Shaping a Minibinder Against a Bacterial MPN Domain Protein

The site on this bacterial MPN domain-containing protein mixes exposed hydrophobic side chains with acidic ones. A binder has to cover the nonpolar patches without crowding them, while giving nearby polar groups either a partner or access to water.

The target sequence is: MLKIKKEHIEEIKKQGEEGYPYEICGFMLGKIDYENNIREVKEVLQVENQNKERANDRFEISPKDYLKVEDYAEKNGVQIIGIYHTHPDHPDKPSKTDLMFAQPDMSYIIMSVNNGKAENWRSWELDLEKNEFKEEKVEII

The starting design, a helical minibinder of 89 residues, is: DPLLERFRLLLAQIRSADLDADEKDEYIRRQSNGFADGLERQLERYRREVREAPEPDPERVATVARLGESVAAVKRERDAFQRELDAAR

Predicted structure:
């Protein structure tokens, strides 16, 4: 289950609308209760989409940005608990490429930005048993 | 094997990354250990659910056993990769 504040969702929406017609991406930082499978977002941080060839329907996060954000998170007593990205003019559903790079114990927010407006979003997590994404329950806090 | 495929994509990203040696070691450590630890936690949860089920589904029992083999293979490849990096230093 993902716990996230309304203000963090509104920030992701703003990033997605400002980045249209391109995919934007970033990290969700926070804390994990592994026993209950609860991830609580404390902060969101946009990073540059490094996929310049297909920026309209793909995203890529550089290893340097990953390390920089991990160092930042460690200094602030949090960890990377998820990744978010937008789908300009496409549904808030994961692609086959998204599934190929999915990691366990991570939340994946996917937000559709249709004609420049952020409309729908869902959170997803890897189901290892079925080898697919399953929709993750979200609690707005 | 989709788990091995995912892990091998991670290793390929590390090998091709424009990172110095210390940065590569840190990226590998955080990503490969996080990936393997996440797999083990998820597998342990599934094994507990099968063990505690009053009438466990035989197909699920078989699937969890195959997943256990895949996780063990990922861990062996992680350990081999770590030794490769240590030898290169």
């Amino acid at each position: 289950m993902l716990k996230i504040k309304k203000e963090h969702i509104e920030e992701i929406k703003k990033q997605g609308e400002e980045g249209y017609p391109y995919e934007i991406c970033g990290f969700m930082l926070g804390k994990i209760d592994y026993e209950n499978n609860i991830r609580e977002v404390k902060e969101v941080l946009q990073v540059e989409n490094q996929n310049k060839e297909r920026a309209n329907d793909r995203f890529e996060i550089s290893p340097k940005d990953y390390l920089k954000v991990e160092d930042y998170a460690e200094k602030n007593g949090v960890q990377i608990i998820g990744i978010y990205h937008t789908h300009p003019d496409h549904p808030d559903k994961p692609s086959k490429t998204d599934l190929m790079f999915a990691q366990p114990d991570m939340s994946y927010i996917i937000m559709s930005v249709n004609n420049g407006k952020a409309e729908n979003w869902r959170s997803w997590e890897l189901d290892l048993e079925k080898n697919e994404f399953k929709e993750e329950k979200v609690e707005i806090i | 094997d989709p788990l091995l495929e995912r892990f091998r994509l991670l290793l390929a990203q590390i090998r091709s990354a424009d990172l110095d040696a210390d940065e590569k070691d840190e990226y590998i450590r955080r990503q490969s250990n996080g990936f393997a630890d996440g797999l083990e936690r998820q597998l342990e949860r599934y094994r507990r659910e099968v063990r505690e089920a009053p009438e466990p589904d035989p197909e699920r029992v078989a699937t969890v056993a195959r997943l256990g083999e895949s996780v063990a293979a990922v861990k062996r490849e992680r350990d081999a990769f770590q030794r490769e990096l240590d030898a290169a230093r």

All structures and effects described here come from computation, and none was measured in an experiment. Each variant is made from the template, the best design so far, and is compared with it.

The first variant carries Leu67Met in the binder's third helix, where the leucine rests against target Leu128. Predicted binding is essentially unchanged, and the template stays. Methionine keeps that contact and also reaches target Glu129, so a flexible nonpolar chain seems an adequate substitute.

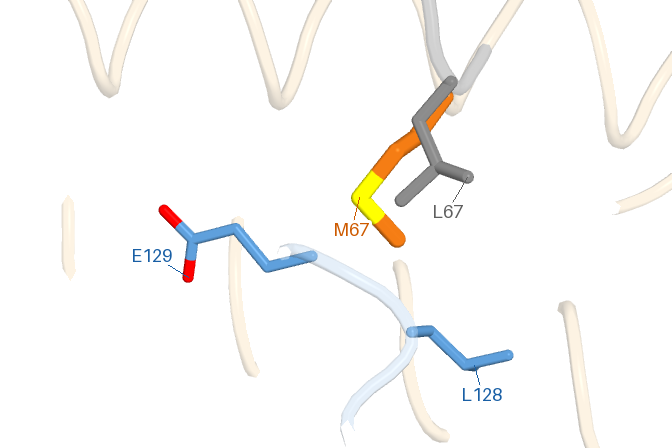
Binder swap Leu67Met beside target Leu128 and Glu129, with the old side chain gray, the new one orange and target residues blue. The close-ups each come from a single predicted structure, whose polar contacts are dashed; some don't hold up in repeat predictions, and the text doesn't count them.

Arg30Glu and Arg41Ala come together in the second helix. Binder Arg30 forms salt bridges with target Glu70, Asp71 and Glu74, while Arg41 pairs with target Asp105 and touches Tyr34. The variant is predicted to impair binding and is set aside. Glu30 puts negative charge beside the target's glutamates, and Ala41 only grazes the tyrosine. Repulsion and lost salt bridges are likely causes, though the swaps cannot be judged separately.

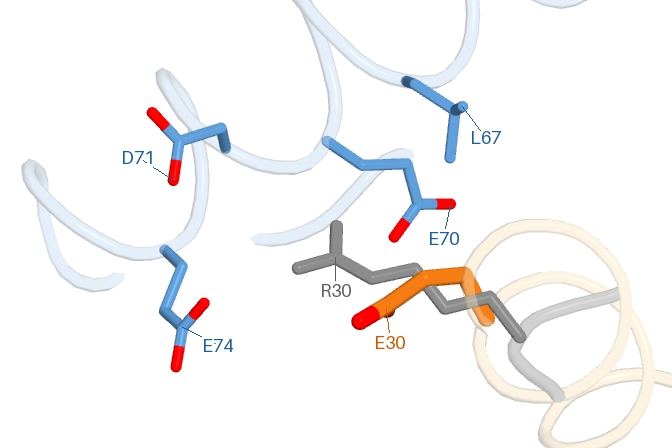
Binder swap Arg30Glu with target Leu67, Glu70, Asp71 and Glu74.

The next variant combines Arg6Met and Arg60His. In the first helix, Arg6 touches target Leu126 and hydrogen bonds to Asn131 and the Leu99 backbone; in the third, Arg60 pairs with target Glu129. By the model, it is about as likely to bind as the template, which is retained. Met6 lies against target Ala102 and Leu126, and His60 hydrogen bonds to Glu129, perhaps making up for the lost interactions.

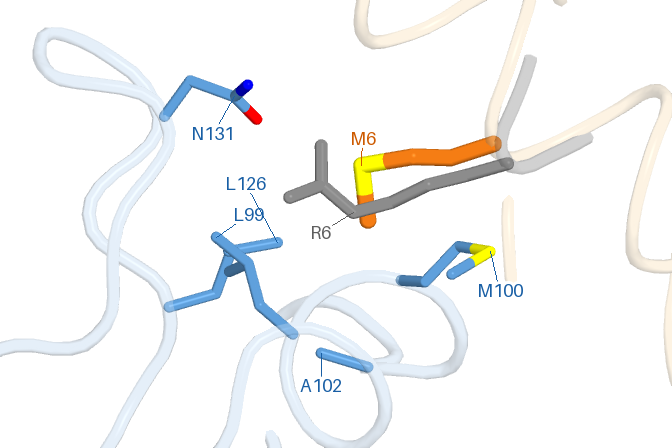
Binder swap Arg6Met with target Leu99, Met100, Ala102, Leu126 and Asn131.

Leu39Ala shortens a second-helix side chain that contacts target Pro104 and Leu128. The swap is expected to enhance affinity, and this variant becomes the template. Alanine touches only Pro104, while binder Arg6 gains a hydrogen bond to the target's Ala102 backbone and binder Leu19 reaches target Leu67. The smaller residue may let the binder settle more comfortably against the target's loops.

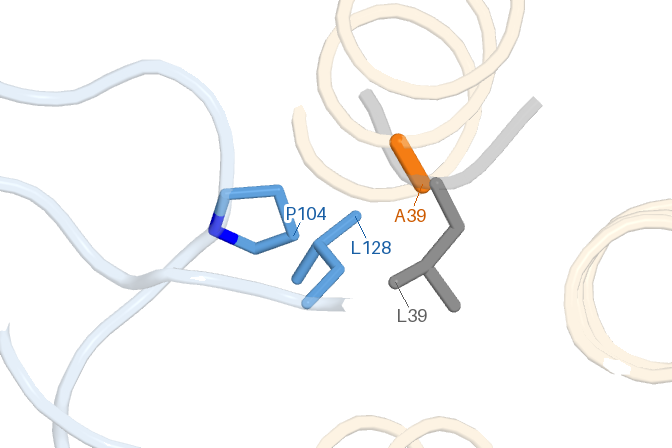
Binder swap Leu39Ala with target Pro104 and Leu128.

Arg6Lys replaces an arginine that now hydrogen bonds to target Asn131 and the backbone of Leu99 and Ala102. The swap is computed to be neutral and is not kept. Lysine retains the Leu99 bond and the contact with target Leu126, which suggests that arginine's fuller network is dispensable.

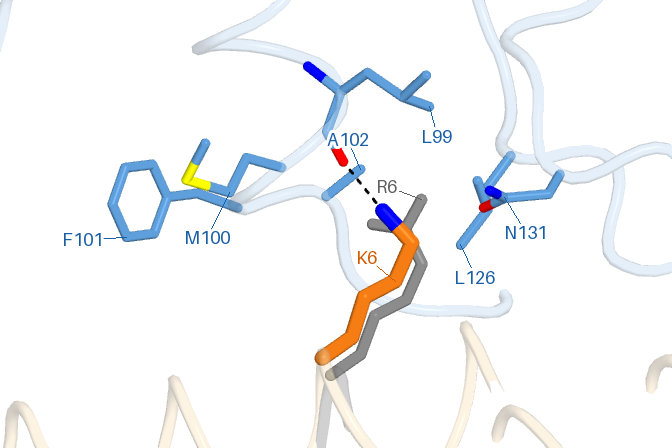
Binder swap Arg6Lys with target Leu99, Ala102, Leu126 and Asn131.

Leu67Phe puts an aromatic ring in place of the binder leucine that meets target Leu128. This variant is expected to be a weaker binder, so leucine stays. Phenylalanine still touches Leu128, but contacts elsewhere are lost, including the packing of binder Arg60 against target Glu129. Since methionine is tolerated here, the rigid, wider ring may be shifting the binder.

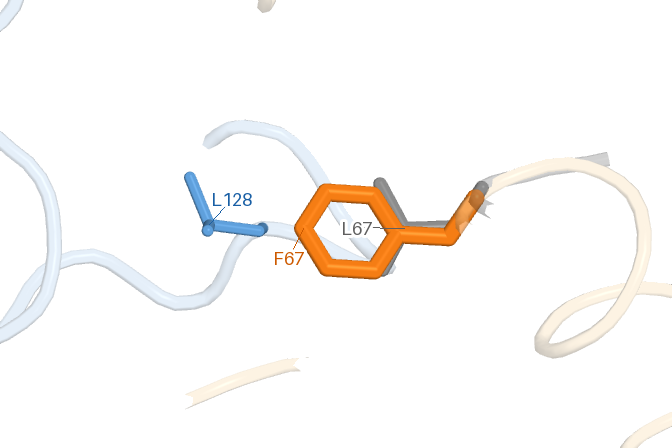
Binder swap Leu67Phe with target Leu128.

Tyr46Asp alters a second-helix residue that lies over target Leu128 and Glu129 and hydrogen bonds to the Leu128 backbone. Modelled affinity holds roughly steady, and the template stands. Aspartate touches Glu129 despite their like charges. Binder Arg45 meanwhile trades target Glu125 for Asp105 as its partner, but the contacts do not clearly explain the tolerance.

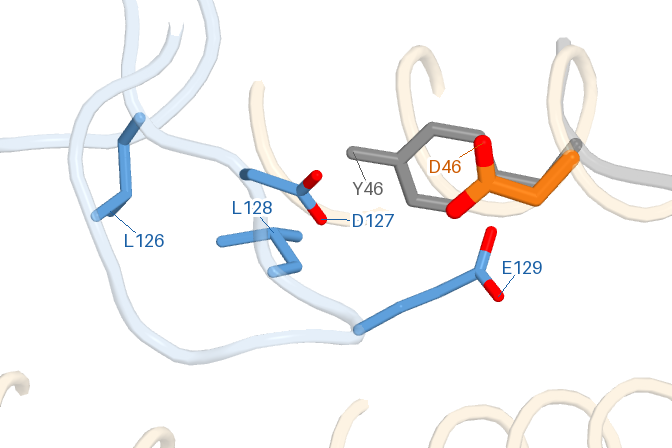
Binder swap Tyr46Asp with target Leu126, Asp127, Leu128 and Glu129.

In the first helix, Leu10Val trims a side chain that leans on target Gln103. No real change in binding is predicted, and the swap is left behind. Valine scarcely reaches the glutamine, so this contact probably contributes little.

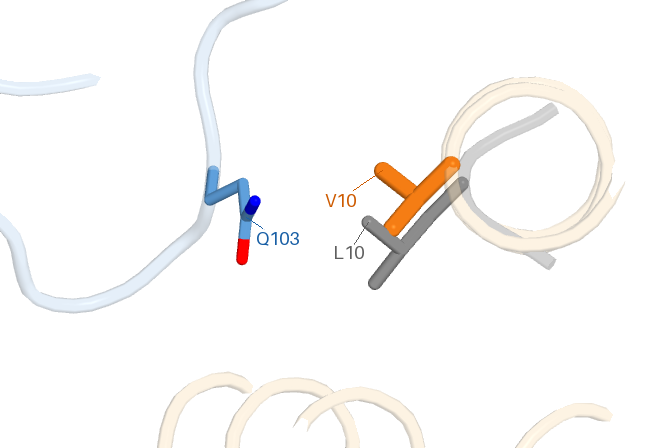
Binder swap Leu10Val with target Gln103.

Another variant joins Gln42Met to Leu67Phe. Both original binder residues touch target Leu128, and Gln42, in the second helix, also hydrogen bonds to the backbone of target Asp105 and Leu126. The combination is computed to be unfavorable and is dropped. Both new side chains keep their packing partners, but methionine cannot donate hydrogen bonds. Because Leu67Phe is unfavorable alone, the cost of Gln42Met remains uncertain.

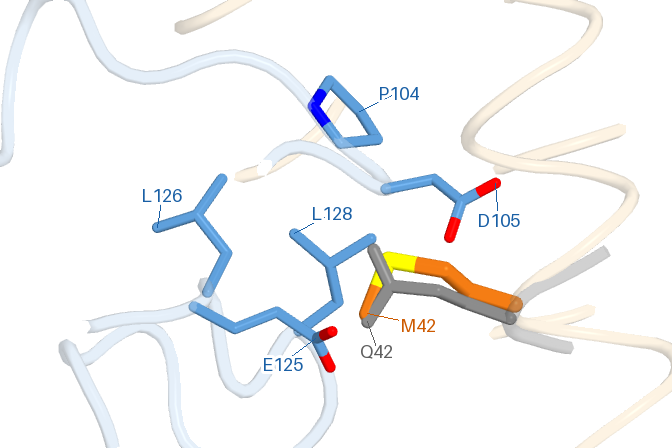
Binder swap Gln42Met with target Pro104, Asp105, Glu125, Leu126 and Leu128.

Gln13Trp and Arg45His change the first and second helices. Binder Gln13 sits against target Phe101, while Arg45 hydrogen bonds to target Asn37 and pairs with Glu125. The variant is less likely to bind, by the model, and is discarded. Trp13 contacts target Ser62, Pro63 and Tyr66 instead, His45 finds no lasting partner, and binder Gln42 loses its bond to the target's Asp105 backbone. The added bulk, the lost salt bridge or both could be responsible.

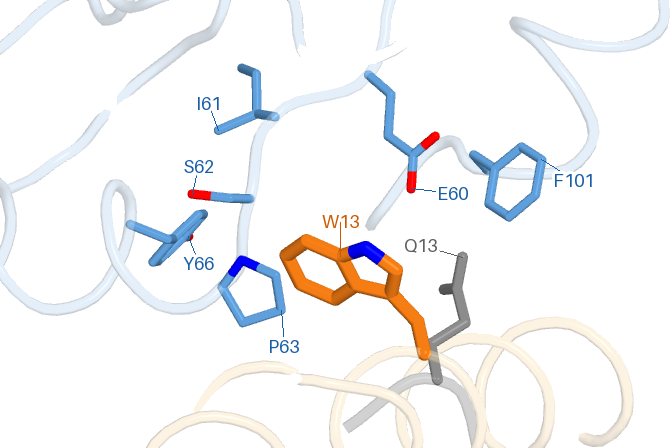
Binder swap Gln13Trp with target Ser62, Pro63, Tyr66 and Phe101.

Gln31Trp enlarges a second-helix residue that touches target Tyr66 and hydrogen bonds to Glu70 and Gln103. Expected affinity is about the same, so glutamine remains. Tryptophan keeps only the Gln103 bond, and small gains and losses elsewhere may cancel.

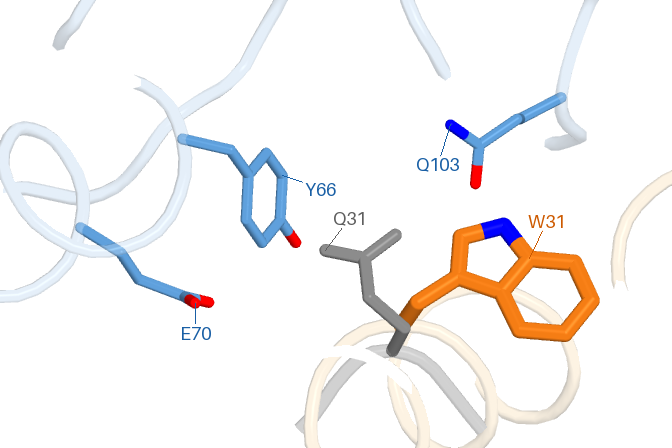
Binder swap Gln31Trp with target Tyr66, Glu70 and Gln103.

Ala21Pro and Ile28Ala change second-helix residues that make no persistent contact with the target. The pair is predicted to improve binding, and both swaps join Leu39Ala in the template. Neither new residue engages the target, yet binder Arg41 now packs against target Asp105, and binder Arg45 gains a salt bridge to it. Proline often suits the start of a helix and alanine favors helical structure, so an indirect effect on the helix's shape or placement is plausible. Neither swap can be credited alone.

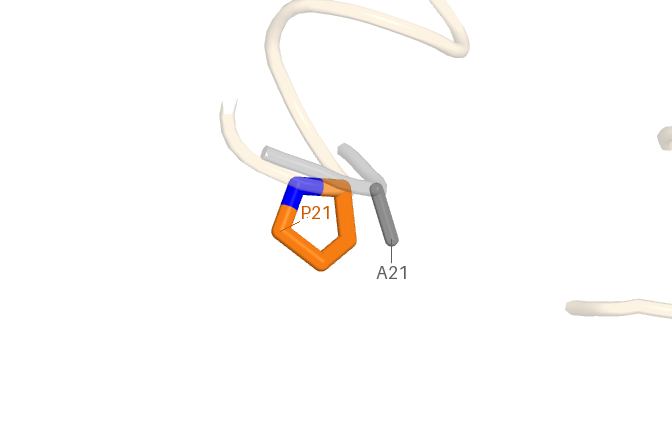
Binder swap Ala21Pro, with no target residue near enough to be drawn.

Arg60Thr and Leu67Arg both fall in the third helix, where Arg60 pairs with target Glu129 and Leu67 meets target Leu128. Together they are expected to reduce affinity, and neither is kept. Thr60 loses touch with the target, while Arg67 contacts both target residues and hydrogen bonds to the Leu128 backbone. These gains apparently fail to offset the lost salt bridge, the placing of a charge at a nonpolar position, or both.

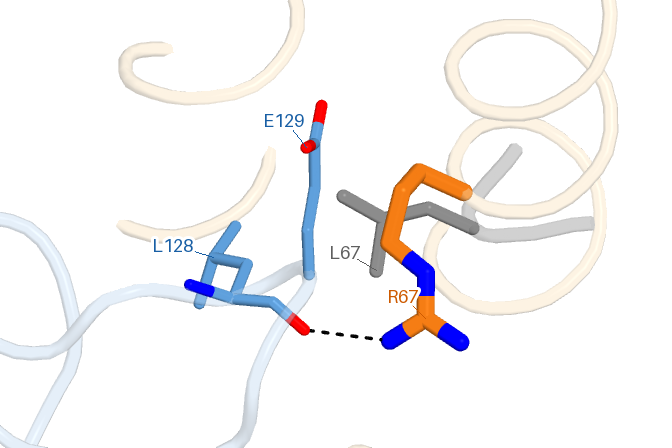
Binder swap Leu67Arg with target Leu128 and Glu129.

Gln31Met replaces a binder glutamine that, in this template, both touches and hydrogen bonds to target Tyr66. The computed effect on binding is negligible, and the template is unchanged. Methionine lies against the tyrosine without the bond. Taken with the tryptophan result, this suggests that no particular hydrogen bond is required here.

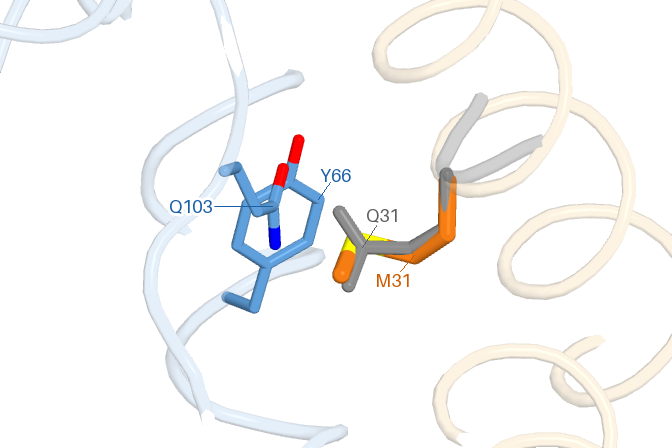
Binder swap Gln31Met with target Tyr66 and Gln103.

Gly38Asn is paired with Arg41Ala in the second helix. Binder Gly38 only brushes target Pro104 and Asp105, whereas Arg41 contacts target Tyr34 and bridges to Asp105. The variant is expected to bind about as well as the template and does not replace it. Asn38 contacts Pro104 and Asp105 and hydrogen bonds to the proline's backbone, while Ala41 keeps only the Tyr34 contact. The asparagine may compensate for the missing salt bridge, or that bridge may matter little.

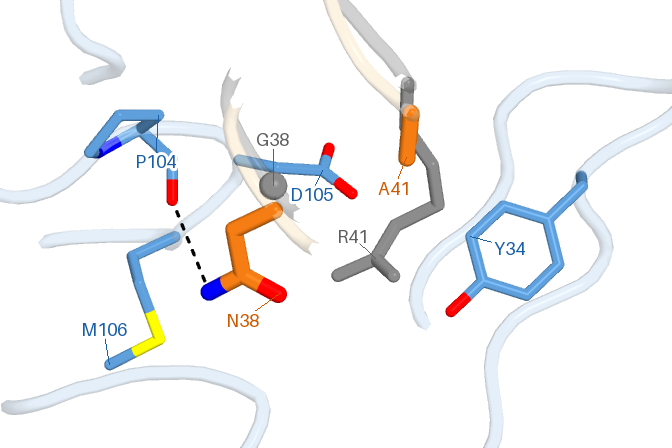
Binder swaps Gly38Asn and Arg41Ala with target Tyr34, Pro104, Asp105 and Met106.

Gln42Arg and Arg45Leu lie a helical turn apart. Binder Gln42 hydrogen bonds to target Glu125 and the backbone of Asp105 and Leu126, while Arg45 bridges to both acids and bonds to target Asn37. Predicted binding hardly moves, and the template stays. Arg42 takes over the salt bridges and the Asn37 bond, leaving Leu45 against Asn37. It appears that either position can supply the positive charge.

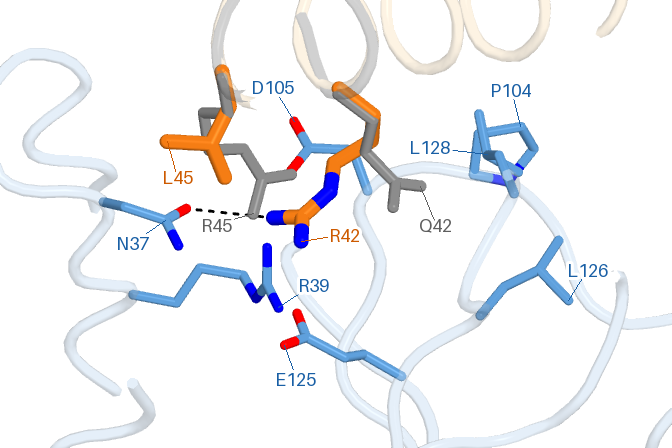
Binder swaps Gln42Arg and Arg45Leu with target Asn37, Arg39, Asp105, Glu125 and Leu126.

Tyr46Leu removes the binder ring that covers target Leu128 and Glu129 and bonds to the Leu128 backbone. By the model, the variant is about equally likely to bind, and tyrosine is retained. Leucine touches only Glu129, and binder Arg45 loses its bridge to target Glu125. As with aspartate, the result implies a permissive position.

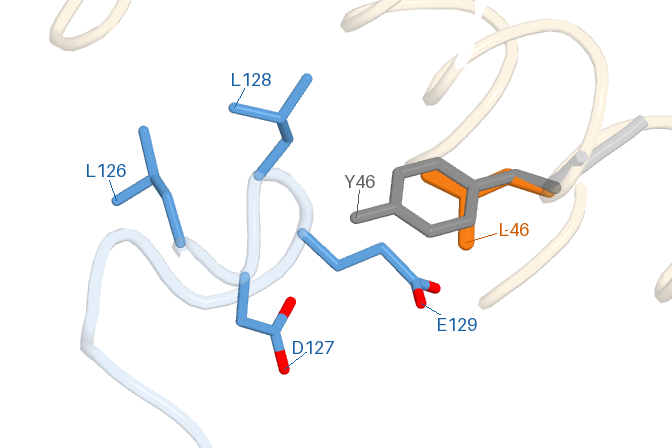
Binder swap Tyr46Leu with target Leu126, Asp127, Leu128 and Glu129.

The best design overall carries Ala21Pro, Ile28Ala and Leu39Ala. It is expected to be a far stronger binder than the starting design, and its interface is predicted with confidence.

Its sequence is: DPLLERFRLLLAQIRSADLDPDEKDEYARRQSNGFADGAERQLERYRREVREAPEPDPERVATVARLGESVAAVKRERDAFQRELDAAR

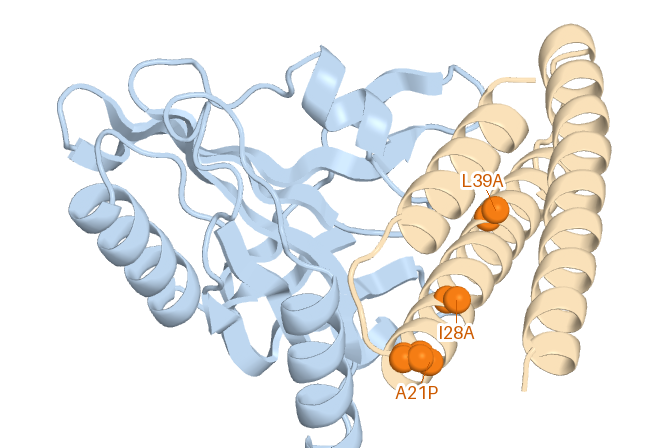
The whole final complex, with the target pale blue, the binder pale orange and the side chains that differ from the start as orange spheres.

The predictions favor a binder that covers this target's nonpolar patches and meets its acids with positive charge. Binder Leu9 and Gln13 cover target Phe101, Leu19 and Tyr27 lie against target Pro63, and Phe35 meets target Pro104. Around these contacts, binder Arg30 faces target Glu70 and Glu74, an arginine at 45 or 42 serves target Asp105 and Glu125, and arginine or histidine at 60 partners target Glu129, although the evidence for these charges comes from combined swaps.

The predictions also favor a small side chain at binder position 39, leucine or methionine at 67, and Pro21 together with Ala28 away from the contact surface. Positions 6, 10, 31 and 46 accept the alternatives tried. The model disfavors phenylalanine at binder position 67, as well as the combinations of Glu30 with Ala41, Trp13 with His45, and Thr60 with Arg67, each of which gives up an arginine's pairing with an acid on the target.